User: An arginine on a strand of my target, a bacterial phosphoesterase, meets both an aromatic ring and an acidic side chain of a 67-residue minibinder.

Target sequence: MKIFVISDIHGKLPALETARQRAEEEQPDLVVCCGDFLNHGPRNGIPEGYDPPGTAALLNRFFTDRLLCVRGNCDSEVDQMLLDFPCLQESAAAGIPAKNGTVTRIFFHHGHKEFPAPPGCVVVSGHTHIPLAEWRGGTVFLNPGSISIPKGGSPASYAVLYSGKEQGLEIEVKPLDGRGGAFLRLSVP

Starting binder: HKRDYRLELSRTRRYRGDTNYRYDLFDERTGEYLFIARFNEEGILIAATHNWGSAEDLEDVFEYFSR

Here is the predicted structure of the unmutated complex.
Amino acid sequence: MKIFVISDIHGKLPALETARQRAEEEQPDLVVCCGDFLNHGPRNGIPEGYDPPGTAALLNRFFTDRLLCVRGNCDSEVDQMLLDFPCLQESAAAGIPAKNGTVTRIFFHHGHKEFPAPPGCVVVSGHTHIPLAEWRGGTVFLNPGSISIPKGGSPASYAVLYSGKEQGLEIEVKPLDGRGGAFLRLSVP
Amino acid sequence: HKRDYRLELSRTRRYRGDTNYRYDLFDERTGEYLFIARFNEEGILIAATHNWGSAEDLEDVFEYFSR
């Protein structure tokens, strides 16, 4: 099982078009967006190629059937009016089974609110626009970065999570432009 | 004090030969709308979303359908 994760689109249509190409290459079973779909957000300015209606149309055409998503701080009922899938849910969860039958729990939230999670899981968030993959105690924290407005000197990026060979899962964070391989990697046992 | 759910099928989708079933889940006792859940063709819960964002509530849904 493979999960493709993006976040913080902020209505940048060219970035979402590139993300669609990466998703076609990765062949995921599930696509997740951690929020901030259409609105540029007052702190970010207007990204080049900003086109919220075009971005909504692409999401509805290509992603609707596979997309799991959570609400970001820039998402509102107006954004829901443009999207054919529920986009205002506060949190989500999935499980990735390994070959030995063990399932790794994955929680998704945007990251603008606290989300307490138990140990032994993966917590995925966006919001900061800065990719990360790291252990904090017994919990793995993942941020795919922003496909549109990367911060902290990071590239535009996305993440993939996929079943480990025997148990657990693998995490990779990759540049959106497809140059090079994963620049963050983490194995969860 | 068992929590029971009333399920309403809200969408059926096919992707790469697989069928996913989306249900709206309601608290059986109160009628409160709680979750959106996705099941695969084998009837396994693969994902859920929640209106309030509690990890505990999400985990309870997975545990409920694992029996």

How are replacements in the binder judged?

Model: Each design is compared with the reference, the best binder so far. All structures and binding effects are computed, not measured.

User: The binder's helical Phe62 rests on target Ala93, Ala94 and Arg105. Summarise what Phe62 to Gln does to binding.

Model: Greatly reduced binding is predicted. No reliable pose emerges, but a polar amide probably suits this patch of methyl and methylene groups poorly.

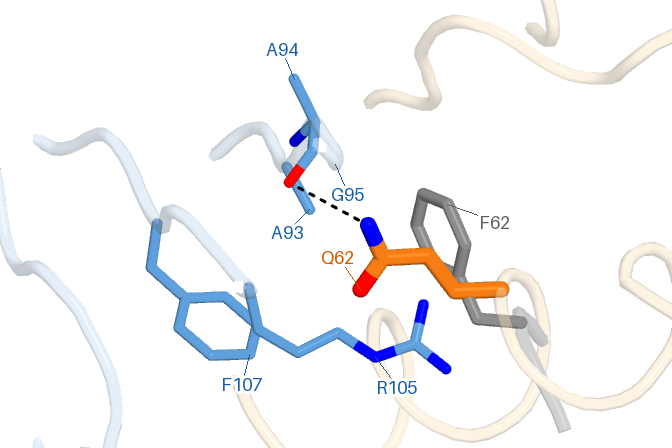
Phe62 to Gln, old side chain gray and new orange, with target Ala93, Ala94 and Arg105 in blue. Here and below, any dashes link polar atoms that lie close in one sampled model; the discussion ignores those that don't recur across predictions.

User: Glu59, on the same helix, forms a salt bridge with target Arg105. Does Glu59 to Gln hurt binding?

Model: No, predicted binding is essentially unchanged, so the reference stays. Gln59 lies against target Phe107 instead, which may offset the lost charge pair.

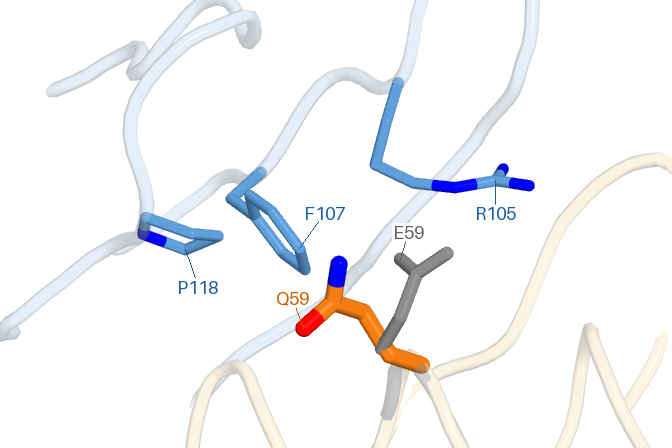
Glu59 to Gln, with target Arg105 and Phe107.

User: Binder loop residue Gly53 grazes target Glu90, Ser91 and Phe115. True or false: Gly53 to Glu costs some binding.

Model: True, the model loses binding and cannot place the binder confidently. The loop may need glycine's small size or backbone freedom.

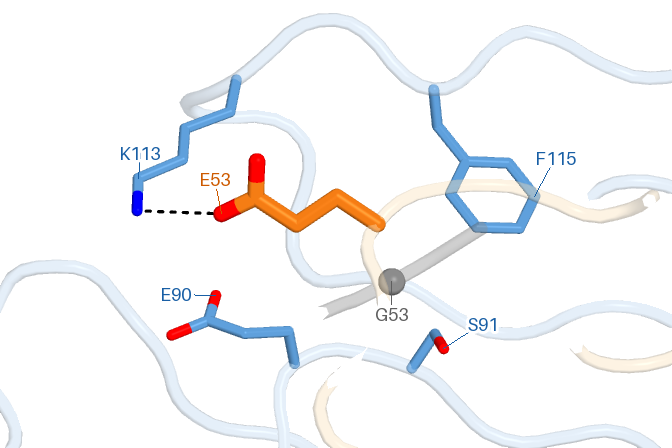
Gly53 to Glu, with target Glu90, Ser91 and Phe115.

User: In that loop, Asn51 hydrogen-bonds to target Gln89. What is the consequence of Asn51 to Gln?

Model: About the same predicted binding, so Asn51 stays. A backbone hydrogen bond preserves the link to Gln89, perhaps explaining the tolerance, and binder Arg16 settles against target Gln27.

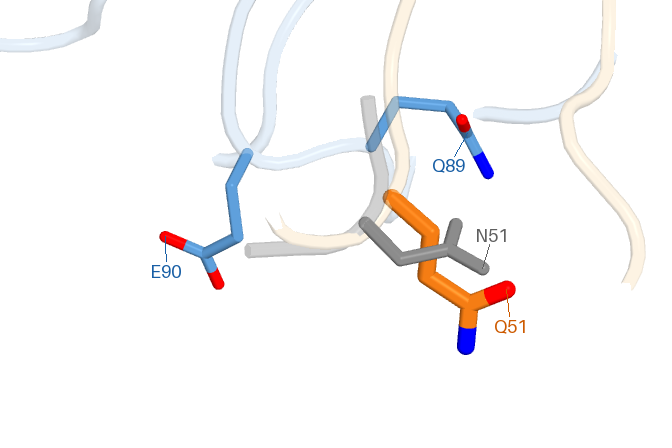
Asn51 to Gln, with target Gln89 and Glu90.

User: Leu58 in the binder's helix covers target Ser91, Ala92, Ala93 and Phe107. Is Leu58 to Thr harmful?

Model: Yes, it hurts predicted binding. The pose is uncertain, but shorter, more polar threonine probably cannot fill leucine's space.

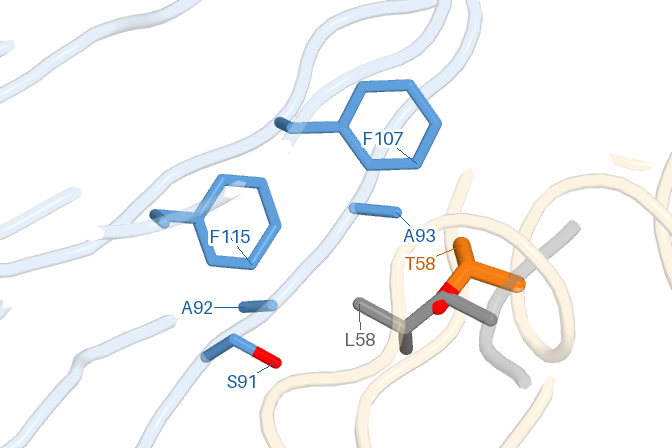
Leu58 to Thr, with target Ser91, Ala92, Ala93 and Phe107.

User: True or false: binding suffers with Gly53 to Leu, beside target Phe115, plus Glu59 to Ser, at the salt bridge to target Arg105.

Model: True, computed binding falls, with no dependable pose. Neither replacement is isolated, though the earlier single replacements make Gly53 the likelier cause.

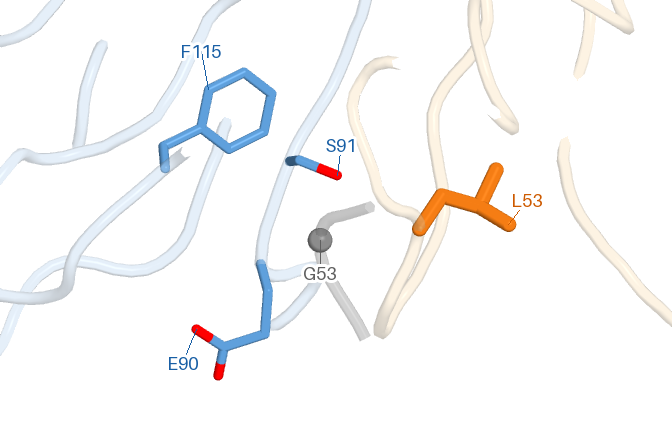
Gly53 to Leu, with target Glu90, Ser91 and Phe115.

User: Binder loop residue Arg16 hydrogen-bonds to target Gln27. Sum up Arg16 to Met together with Gly53 to His, near target Glu90.

Model: Reduced binding is expected, and the complex is unresolved. Every design giving position 53 a side chain has fallen behind, although losing Arg16 may contribute here.

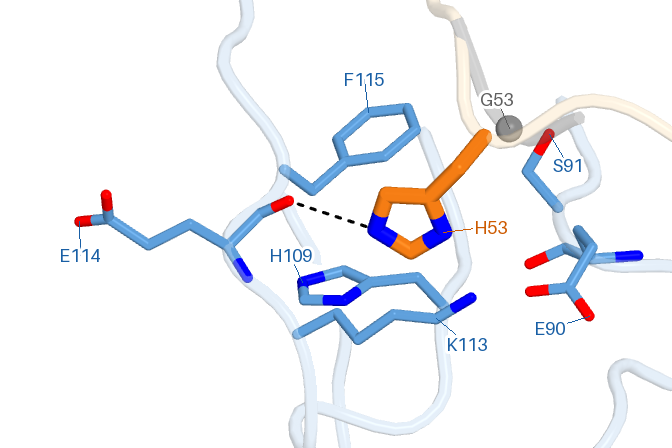
Gly53 to His, with target Glu90, Ser91 and Phe115.

User: Arg13, on the binder's first strand, lies against target Asp65 in a salt bridge. Does Arg13 to Lys weaken binding?

Model: No, modelled binding hardly moves, and the reference stands. Lys13 only brushes Asp65, and binder Arg16 loses its hydrogen bond to target Gln27, suggesting neither contact is decisive.

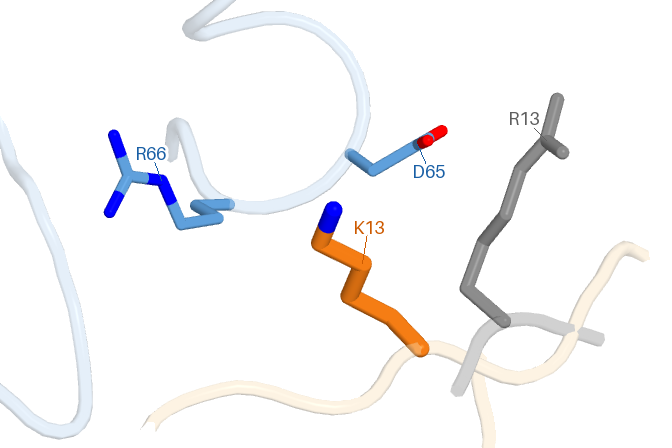
Arg13 to Lys, with target Asp65 and Arg66.

User: Tyr15 on that strand leans on target Arg66, while the binder's helical Ala55 meets target Phe107 and Phe115. True or false: Tyr15 to Asp with Ala55 to Val sacrifices binding.

Model: True, binding drops in the prediction, and no clear pose remains. Aspartate may forfeit the ring's packing, or valine may crowd the phenylalanines; this design cannot separate the two.

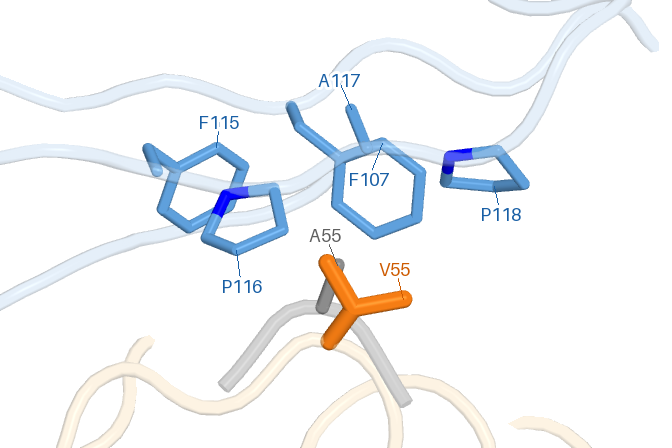
Ala55 to Val, with target Phe107 and Phe115.

User: Back at the binder's ring on target Ala93, Ala94 and Arg105, what is the effect of Phe62 to Tyr?

Model: Weaker predicted binding, without a trustworthy pose. Tyrosine adds only a hydroxyl, so, as with glutamine, polarity seems unwelcome here.

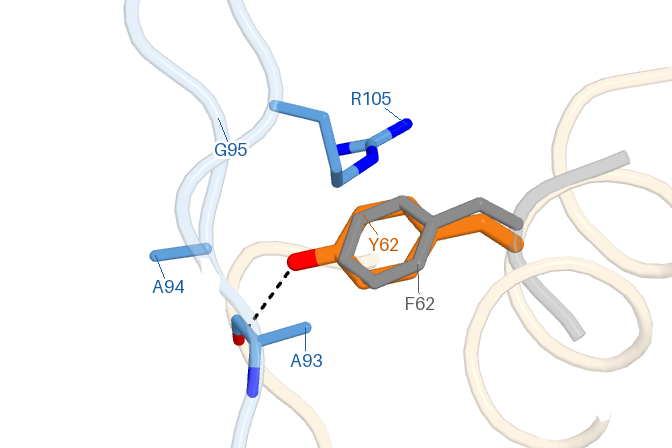
Phe62 to Tyr, with target Ala93, Ala94 and Arg105.

User: Binder Ala55 and Leu58 both touch target Phe107. Does Ala55 to Val with Leu58 to Ala hurt?

Model: Yes, computed binding suffers, and the binder's placement is unclear. Extra bulk at 55 probably cannot make up for a shortened Leu58, though either replacement could be responsible.

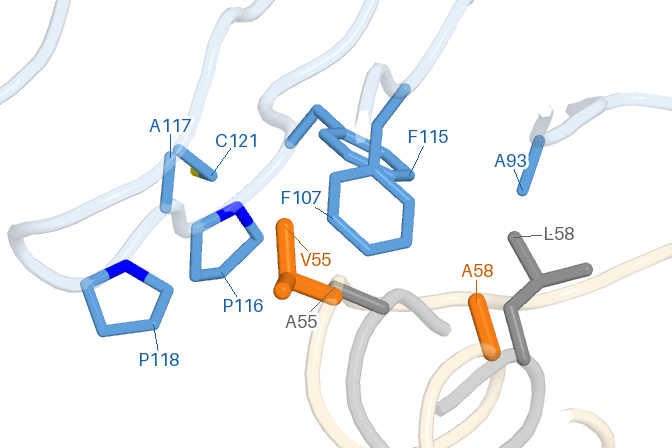
Ala55 to Val and Leu58 to Ala, with target Ala93, Phe107 and Phe115.

User: Arg14 on the binder's first strand has no lasting target contact, and Arg22 on its second skims target Pro86. True or false: Arg14 to His with Arg22 to Gln costs binding.

Model: False; it gains predicted binding and becomes the reference. His14 lightly touches target Asp65, Gln22 makes no steady contact, and binder Arg38 gains a hydrogen bond to the backbone of target Arg66. That bond may help, but neither replacement can be credited alone.

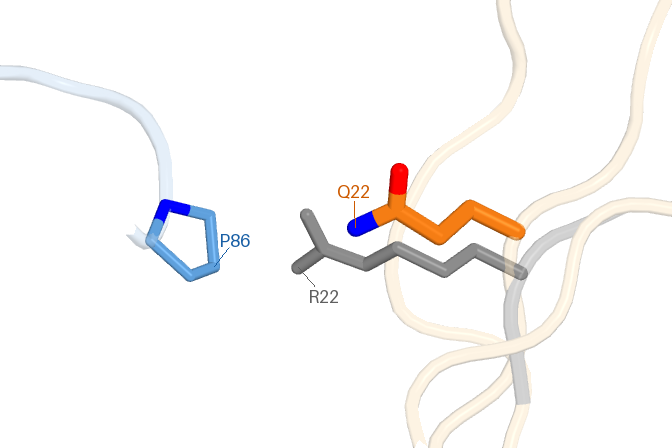
Arg22 to Gln, with target Pro86.

User: Phe35, on the binder's third strand, makes no stable target contact. Summarise the effect of Phe35 to Gly.

Model: Greatly enhanced binding is predicted, making this the reference. Gly35 just reaches target Gln89, which gains a hydrogen bond from binder Thr49 and loses its packing with binder Ile36. Removing the ring may let neighbouring strands settle, but the contacts do not explain so large a gain.

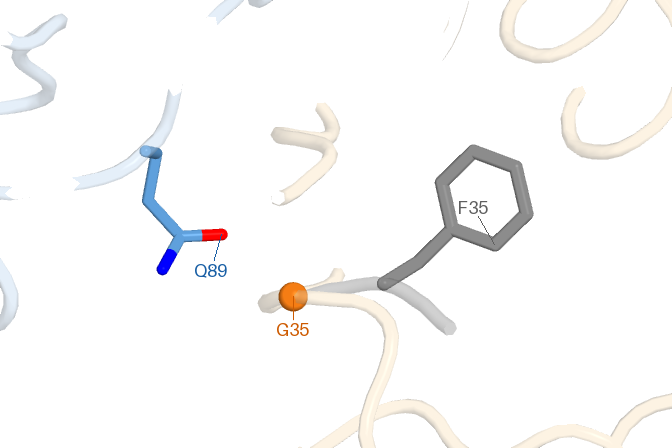
Phe35 to Gly, with target Gln89.

User: On that strand, Arg38 hydrogen-bonds to the backbone of target Arg66 and Leu67, while binder loop residue Trp52 grazes target Glu90. Does Arg38 to Leu with Trp52 to Ser impair binding?

Model: No, it helps in the model, and both join the reference. Leu38 brushes target Leu30, and Ser52 makes a backbone hydrogen bond to target Ser91, while binder Gly53 loses its own.

Elsewhere, binder Arg11 meets target Thr64, binder His14 forms a backbone hydrogen bond to target Asp65, and binder Arg13 switches its hydrogen bond from the backbone of target Thr64 to that of Leu67. Binder Thr49 loses its bond to target Gln89. The gain may reflect a better seated first strand, with each replacement's share unknown.

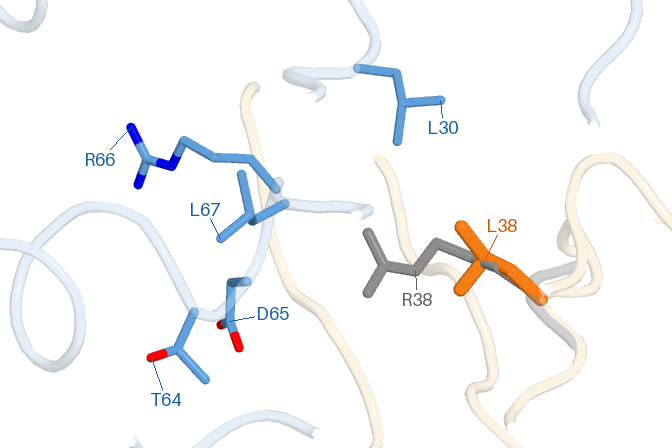
Arg38 to Leu, with target Leu30, Arg66 and Leu67.

User: Ile36, also on the binder's third strand, rests on target Pro86. True or false: Ile36 to Leu gives up binding.

Model: False; predicted binding is retained, and the reference keeps Ile36. Leucine covers the same proline, so either nonpolar shape seems adequate.

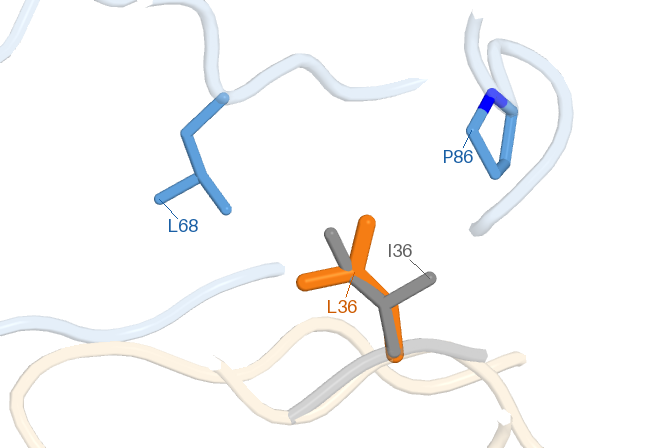
Ile36 to Leu, with target Leu68 and Pro86.

User: What follows from Ala55 to Ser, where the binder's helix meets target Phe107 and Phe115?

Model: Essentially unaltered binding is expected, so Ala55 stays. Serine keeps both contacts and hydrogen-bonds to the backbone of target Pro116, perhaps just repaying the cost of taking its hydroxyl out of water.

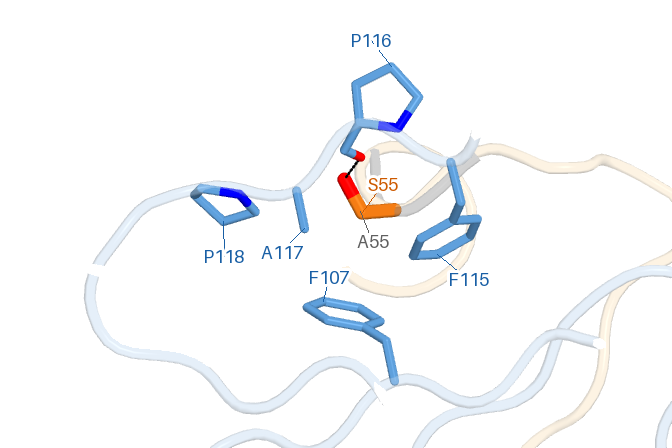
Ala55 to Ser, with target Phe107, Phe115 and Pro116.

User: Binder Ser52 has its backbone bond to target Ser91, and binder Phe62 now sits on target Ala93 and Arg105. Does Ser52 to Gln with Phe62 to Val hurt?

Model: No, computed binding is about the same, and the reference holds. Gln52 keeps the backbone bond, Val62 retains only the Arg105 contact, and binder Asn51 loses its hydrogen bond to target Gln89. Position 62 may need nonpolar character more than a ring, though the paired replacement and changed reference limit that inference.

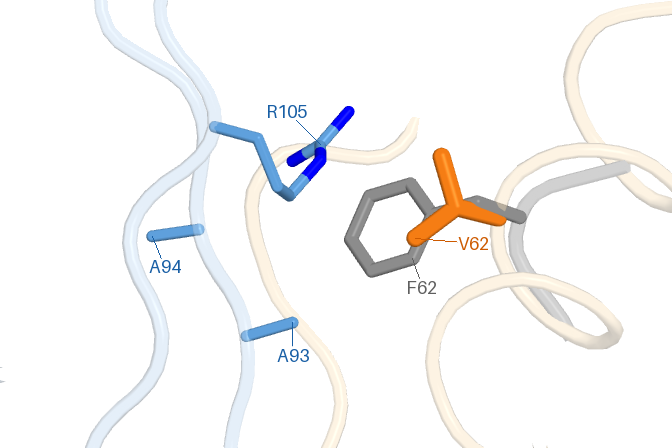
Phe62 to Val, with target Ala93, Ala94 and Arg105.

User: Which design is best overall?

Model: The one combining Arg14 to His, Arg22 to Gln, Phe35 to Gly, Arg38 to Leu and Trp52 to Ser. It is predicted to bind far better than the start, with a confidently modelled interface.

Its sequence: HKRDYRLELSRTRHYRGDTNYQYDLFDERTGEYLGIALFNEEGILIAATHNSGSAEDLEDVFEYFSR

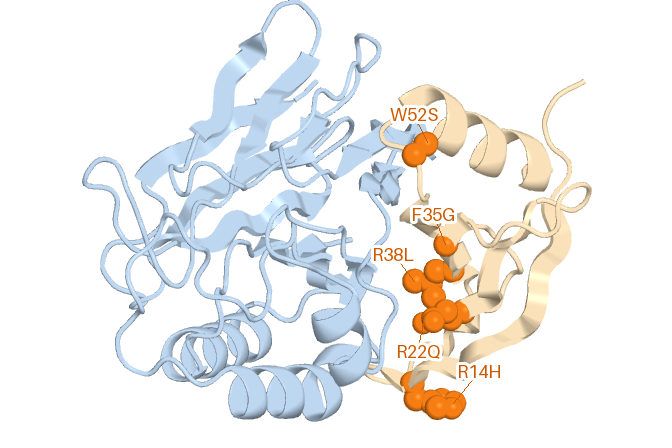
The whole final complex, target pale blue and binder pale orange, with side chains that differ from the start as orange spheres.

User: What does this target want from a binder?

Model: The predictions favor strand pairing, with the backbones of binder Ala48 and His50 bonded to target Ala93, Glu90 and Ser91. Alongside, binder Ala47 and Thr49 cover target Leu68, and isoleucine or leucine at binder position 36 covers target Pro86.

On the binder's helix, they favor a small residue at 55 against target Phe107 and Phe115, leucine at 58, and a nonpolar side chain at 62 against target Arg105. The charge at 59 appears optional. Binder Arg11, Arg13, His14, Tyr15 and Arg16 add polar contacts around the target loops bearing Asp29 and Asp65.

The favored binder also has glycine at 35 and, as pairs, His14 with Gln22 and Leu38 with Ser52. The predictions argue against a polar group at 62, a shorter side chain at 58, or replacing the glycine at 53.